# A minibinder against a YbaK domain protein

The starting design is a 91-residue minibinder that lays four strands against a YbaK/aminoacyl-tRNA synthetase-associated domain-containing protein from Streptosporangiales.

Target sequence: MKDALTIHRALLERETQHEIVRLPRAVAHADELPRALGLPADRCLVTRVYACDDVHRGRGFLTGVVVAAGERPRTDVVRLGVGARTVRPARADLVNAATEYAAGLVCPLLLPPAMPLLMDQRIIDGLAIDDVVYTATGEPSTALGIRALDLYALSGAKPVHLFGPGPRPPARRMRAEPRHPVG

Starting design: MEILEETPTYLDVELKFTLDDGDTLPVYVFYDKITGEVMSVDVSPPDNFDDLDGYLEIMEEYFKEHNIPPKMQKEVIEEVKKVYKEYKARQ

Structure prediction before any mutation:
Amino acid sequence: MKDALTIHRALLERETQHEIVRLPRAVAHADELPRALGLPADRCLVTRVYACDDVHRGRGFLTGVVVAAGERPRTDVVRLGVGARTVRPARADLVNAATEYAAGLVCPLLLPPAMPLLMDQRIIDGLAIDDVVYTATGEPSTALGIRALDLYALSGAKPVHLFGPGPRPPARRMRAEPRHPVG
Amino acid sequence: MEILEETPTYLDVELKFTLDDGDTLPVYVFYDKITGEVMSVDVSPPDNFDDLDGYLEIMEEYFKEHNIPPKMQKEVIEEVKKVYKEYKARQ
Repeated sequence: MKDALTIHRALLERETQHEIVRLPRAVAHADELPRALGLPADRCLVTRVYACDDVHRGRGFLTGVVVAAGERPRTDVVRLGVGARTVRPARADLVNAATEYAAGLVCPLLLPPAMPLLMDQRIIDGLAIDDVVYTATGEPSTALGIRALDLYALSGAKPVHLFGPGPRPPARRMRAEPRHPVG
Repeated sequence: MEILEETPTYLDVELKFTLDDGDTLPVYVFYDKITGEVMSVDVSPPDNFDDLDGYLEIMEEYFKEHNIPPKMQKEVIEEVKKVYKEYKARQ
């Protein structure tokens, strides 16, 4: 299972500034990070994982979606963002097996290269270049502190407007695309 | 009812409501077991989301059968009605 050491080594290889923070108490889910760190929810990011069907082949795949803690995008919005036929939240055992992170504690780094990753556009638009965000490391006792724009660049995430306002044009079909993994 | 993830502090579940004709309405609920708060409700509307009253009847029986907490019942009902209004507005 991936953990803080795995992430730390990958970020050192990429020469990326970061901090592995020891939490004052263990968390079971990344949504607990604002409370554990004493930070606003919009400074803590959660990677939610969805099980999706391929529009053209009927073949299942997973996608990650990075949002602020406490937020869960509608499955319809995720479906349009990845161009899938169906989307549902993934079961924990599938998340564990596919990502090698503990479910609920997924880091957006070091995900399988074939796994699409979406990121809420507001995370990118709302933060200054030096703003630090915190996210899970796959283990309950630590969090990763990293500049938001470094996390975005290294994760290979696709920014998507996951929450209003304003209508978006219907997404055209989108197939799962490989991403360059960190590590 | 399908449990997607459960920890000592949180419950992540799928509530799936099925009409007599086989149409389904999945609802995903993230629930804080410590505070009793519903953290999110996500309604995944079917392609033909026309029979709100049918779903509301099914939901009442479902909540009783699975011992769904009253706060969760209220929030699921409210979100299903909200998503239905949005669905009808787009037709």

The binder's acidic residues form salt bridges with target arginines: Glu2 with Arg88 and Arg91, Asp12 with Arg72, and Glu14 with Arg88. Its first strand runs past target Pro89 and Ala92, while its fourth reaches target Arg74 and Thr75.

All structures here, and all verdicts on whether binding improves, suffers or holds, come from computation rather than measurement. Each mutant is made from and compared with the incumbent, the best design so far.

## Arginine in place of Phe30

Phe30, on the binder's third strand, rests against target His29 and Asp31. Arginine here is predicted to weaken binding, and the starting design stays. The mutant cannot be placed reliably, so contacts offer no explanation, though a positive charge may sit poorly near target Arg48 and Arg72.

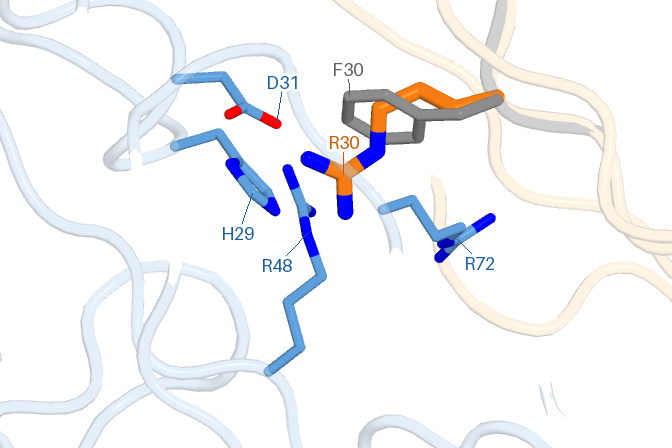
Arginine (orange) in place of Phe30 (gray), overlaid on the starting pose, with target His29, Asp31, Arg48 and Arg72 in blue. Each close-up shows one of several predicted models, with close polar atoms joined by dashes; a bond that most other predictions lack is treated as absent in the text.

## Asparagine in place of Met39

Met39, on the fourth strand, only grazes target Gly70. The mutation is predicted to be harmless, but brings no gain and is not kept. Asparagine grazes the same glycine, suggesting that this position contributes little to the interface.

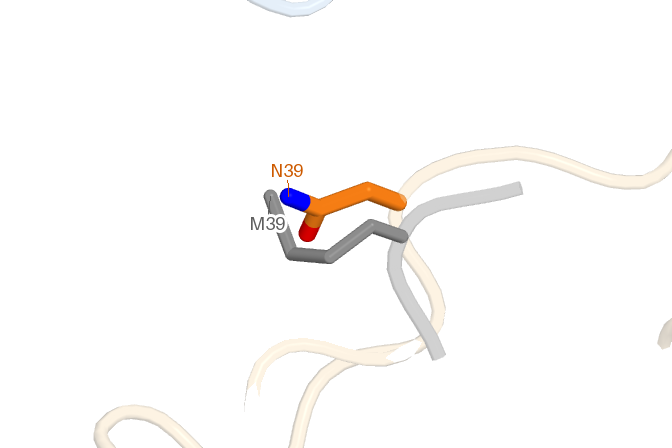
Asparagine in place of Met39, with no target residue near enough to show.

## Histidine in place of Phe30

This mutant puts a smaller, polar ring where phenylalanine meets target His29 and Asp31. The predicted effect is positive, and it becomes the incumbent. His30 trades those contacts for target Arg72, lying against it and forming a hydrogen bond. A ring nitrogen can accept a hydrogen bond from arginine, which may explain the gain.

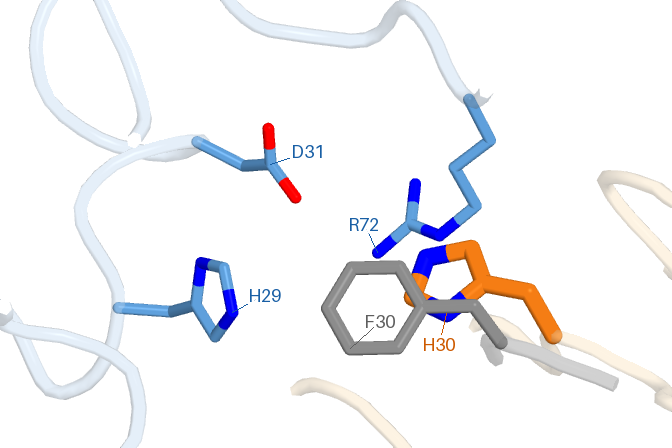
Histidine in place of Phe30, with target His29, Asp31 and Arg72.

## Phenylalanine in place of Tyr28

Tyr28, on the third strand, lies against target Thr75, Arg88 and Pro89. Removing its hydroxyl is computed to be neutral, and the incumbent keeps tyrosine. Phenylalanine touches the same residues, so the ring probably does the work.

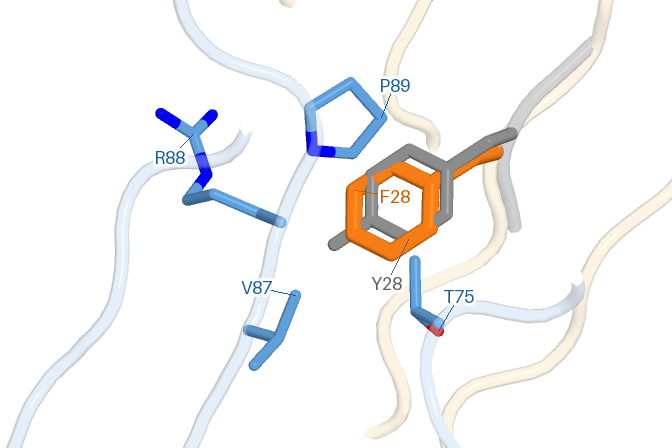
Phenylalanine in place of Tyr28, with target Thr75, Val87, Arg88 and Pro89.

## Histidine in place of Glu5

Glu5, on the first strand, touches target Ala92 and Ala103 and hydrogen-bonds to the backbone of target Gly104. Histidine is predicted to strengthen binding greatly, and joins His30 in the incumbent. It keeps both alanine contacts but loses the hydrogen bond. A largely neutral ring may cover this small nonpolar patch better than a carboxylate, which is costly to withdraw from water.

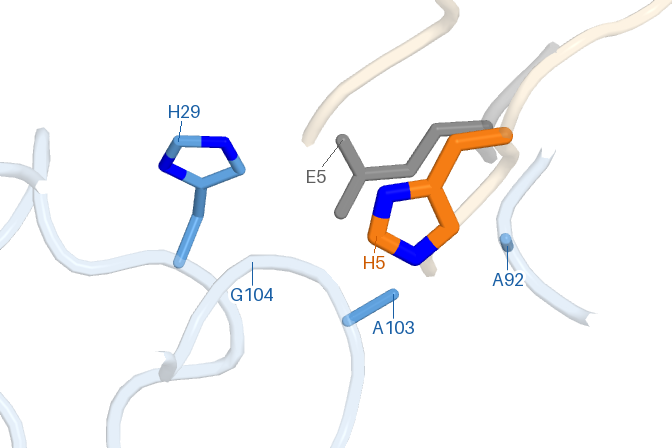
Histidine in place of Glu5, with target His29, Ala92, Ala103 and Gly104.

## Aspartate in place of Tyr28

Here a short acid replaces the ring spanning target Thr75, Arg88 and Pro89. The mutation is expected to hurt badly and is discarded. Asp28 reaches only Pro89, although binder Pro26 now touches target Arg88. A negative charge near that arginine apparently cannot replace the ring's broad surface.

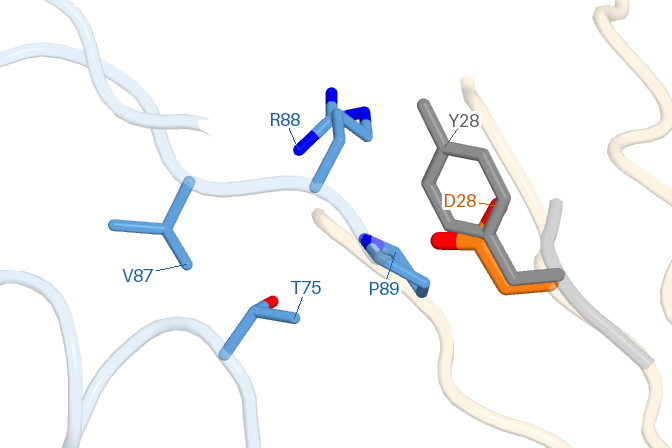
Aspartate in place of Tyr28, with target Thr75, Val87, Arg88 and Pro89.

## Valine in place of Leu4

Leu4, on the first strand, sits against target Pro89 and shares a backbone-to-backbone hydrogen bond with target Ala92. Valine is computed to be highly unfavorable, so leucine stays. No trustworthy model of the complex emerges. Possibly the shorter side chain cannot reach the proline while the backbone holds its hydrogen bond.

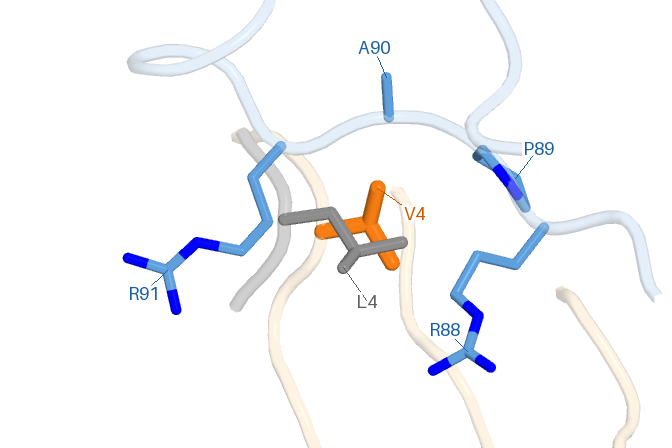
Valine in place of Leu4, with target Arg88, Pro89, Ala90 and Arg91.

## Tyrosine in place of Ile3

Ile3, also on the first strand, makes only glancing contact with target Arg91. Tyrosine is predicted to be harmful and is dropped. It touches Arg91 just as lightly, while the binder shifts and its His30 loses the hydrogen bond to target Arg72. The cost seems indirect, and the local contacts do not explain the movement.

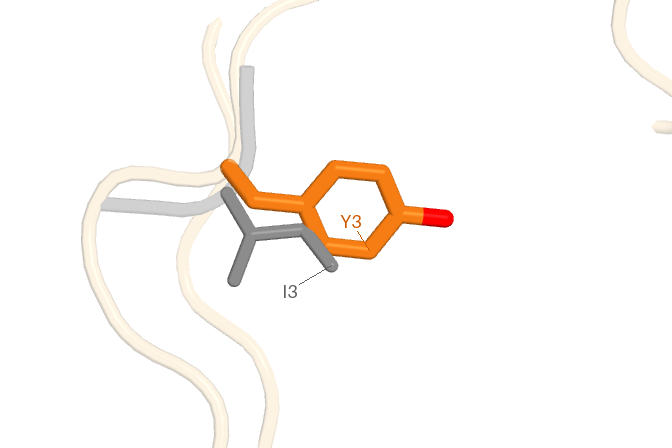
Tyrosine in place of Ile3, with no target residue near enough to show.

## Isoleucine in place of Pro8

Pro8, in the loop after the first strand, brushes target Ala28. With isoleucine the predicted effect is negative, and the incumbent stands. Ile8 finds no lasting contact and the binder moves, its Asp42 losing hold of target Arg74 and the Thr75 backbone. Proline's rigidity may help set the loop's shape.

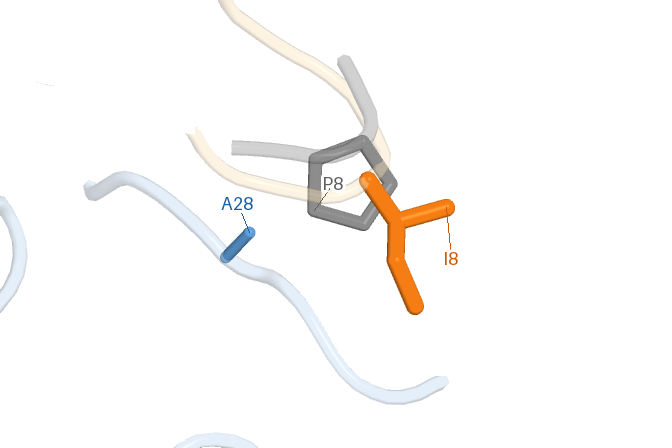
Isoleucine in place of Pro8, with target Ala28.

## Asparagine in place of His5

The binder's His5 covers target Ala92 and Ala103. Asparagine is expected to hurt, so histidine remains. Asn5 reaches only Ala92, and as the binder shifts, its Leu4 leaves target Pro89. The amide is probably too small to span both alanines.

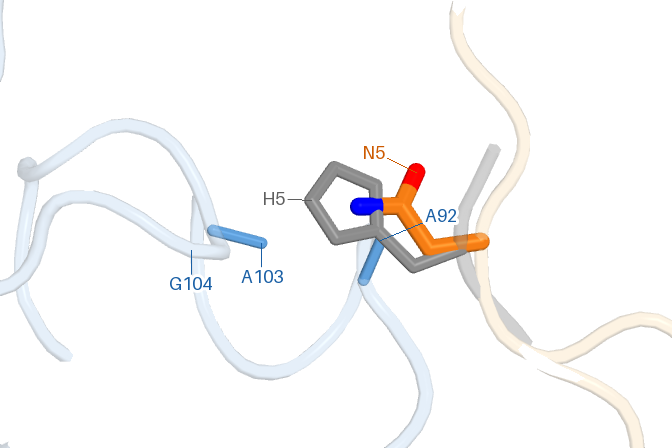
Asparagine in place of His5, with target Ala92, Ala103 and Gly104.

## Glutamate in place of Asp42

Asp42, on the fourth strand, lies against target Arg74 and Thr75 and hydrogen-bonds to the threonine's backbone and side chain. Lengthening it is computed to be unfavorable, and the mutation is not kept. The binder moves, with Glu42 hydrogen-bonding to target Tyr50 instead and touching target Arg72 and Thr75. Since the charge is unchanged, the carboxylate's exact placement likely matters.

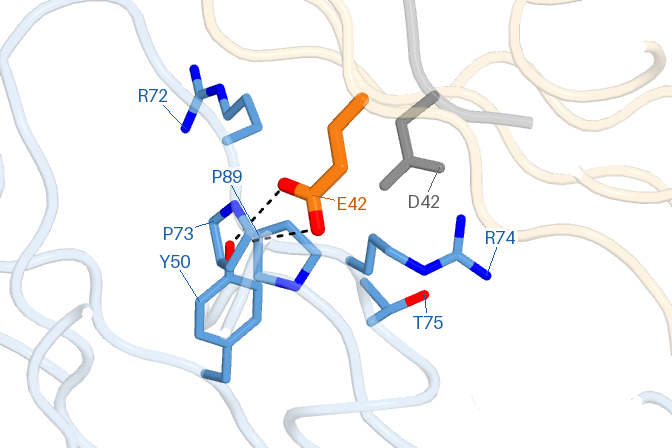
Glutamate in place of Asp42, with target Tyr50, Arg72, Arg74 and Thr75 among the residues shown.

## Serine in place of Asp42

A small hydroxyl side chain now replaces the acid that holds target Thr75. This mutation is predicted to weaken binding, and aspartate stays. In the shifted complex Ser42 touches only target Arg72. Binder Ser44 picks up a hydrogen bond to the Thr75 backbone, apparently too little to compensate.

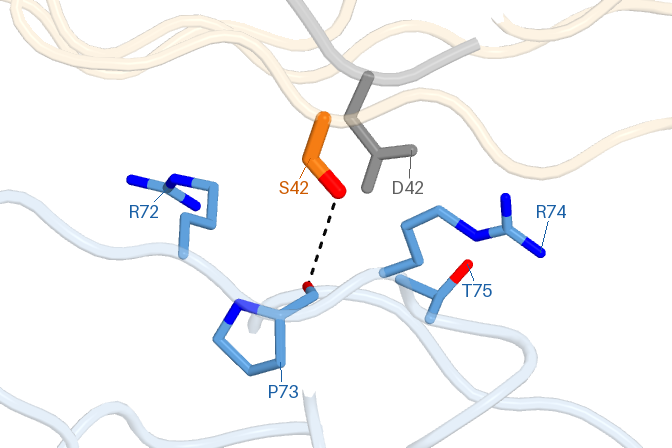
Serine in place of Asp42, with target Arg72, Pro73, Arg74 and Thr75.

## Arginine in place of Glu2

Glu2, on the first strand, pairs with target Arg88 and Arg91. Reversing its charge is predicted to be very harmful, leaving the incumbent unchanged. The mutant's placement is uncertain, but the likely cause is repulsion where salt bridges used to be.

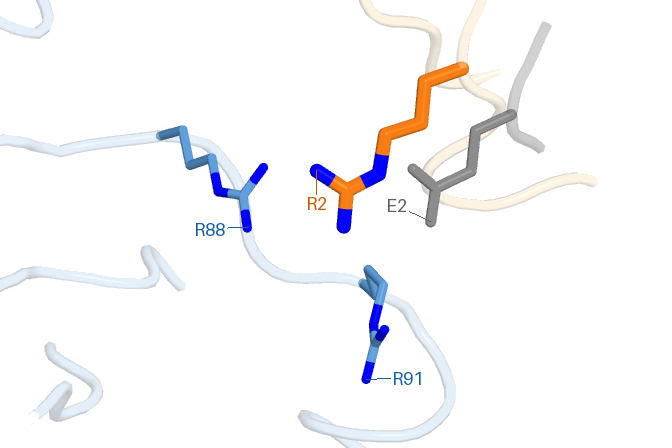
Arginine in place of Glu2, with target Arg88 and Arg91.

## Tryptophan in place of His30

The binder's His30 leans on target Arg72 and hydrogen-bonds to it. Tryptophan is expected to help greatly, and this mutant becomes the incumbent. Trp30 spreads across target Asp31, Arg48, Gly70 and Arg72. The ring's hydrogen bond is gone, as are one from binder Thr9 to target Glu32 and a salt bridge from binder Glu86 to target Arg74. Broader packing, perhaps with cation–π attraction to the arginines, probably outweighs these losses.

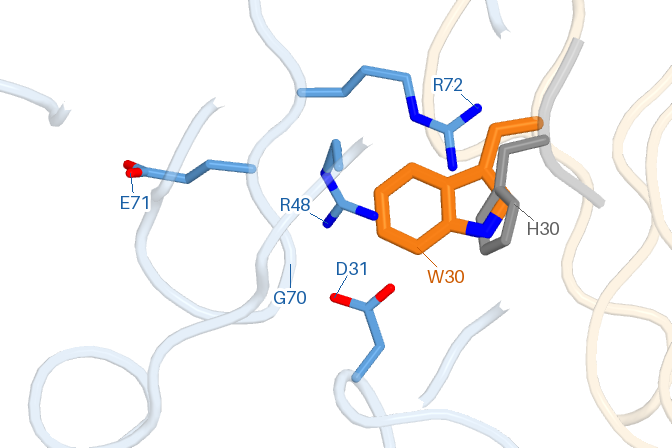
Tryptophan in place of His30, with target Asp31, Arg48, Gly70, Glu71 and Arg72.

## Serine in place of His5

Serine removes the ring lying over target Ala92 and Ala103. The predicted effect is strongly negative, and histidine is retained. Ser5 scarcely reaches Ala92, and the binder shifts. Although its Thr9 regains the hydrogen bond to target Glu32, covering the alanines appears to matter more.

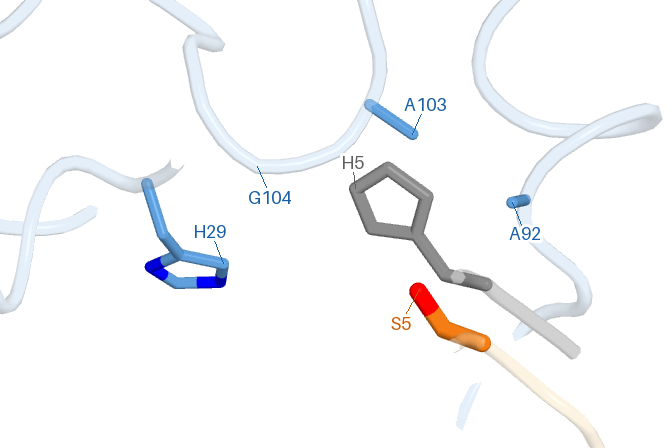
Serine in place of His5, with target His29, Ala92, Ala103 and Gly104.

## The resulting design

The best design carries histidine in place of Glu5 and tryptophan in place of Phe30. It is predicted to bind far better than the starting design, and its interface is modelled with confidence.

Final sequence: MEILHETPTYLDVELKFTLDDGDTLPVYVWYDKITGEVMSVDVSPPDNFDDLDGYLEIMEEYFKEHNIPPKMQKEVIEEVKKVYKEYKARQ

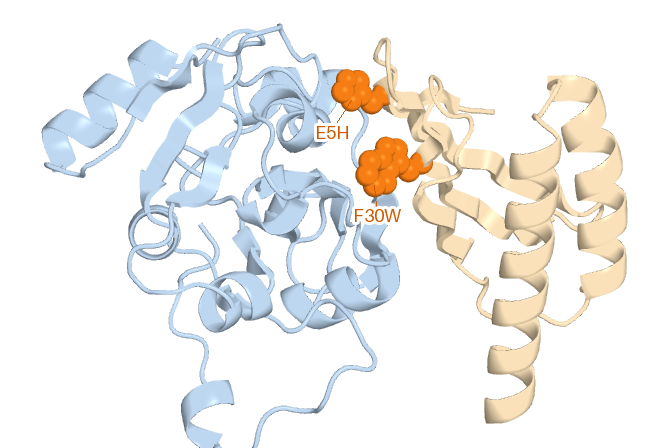
The final complex, with the target pale blue, the binder pale orange and the mutated side chains His5 and Trp30 as orange spheres.

## What the target wants from a binder

The predictions favor rings at three binder positions: tryptophan at 30 against target Asp31, Arg48, Gly70 and Arg72; histidine at 5 over target Ala92 and Ala103; and tyrosine or phenylalanine at 28 against target Arg88 and Pro89. They also favor keeping binder Leu4 on target Pro89, binder Asp42 hydrogen-bonded to target Thr75, and binder Glu2 paired with target Arg88 and Arg91. The binder's Asp12 and Glu14 add salt bridges, though no mutant tests them.

The predictions argue against arginine at 2 or 30, short side chains at 4, 5 or 28, and a longer acid or serine at 42. Peripheral positions need care too: asparagine at 39 is tolerated, but tyrosine at 3 and isoleucine at 8 each displace the modelled binder and are expected to weaken binding.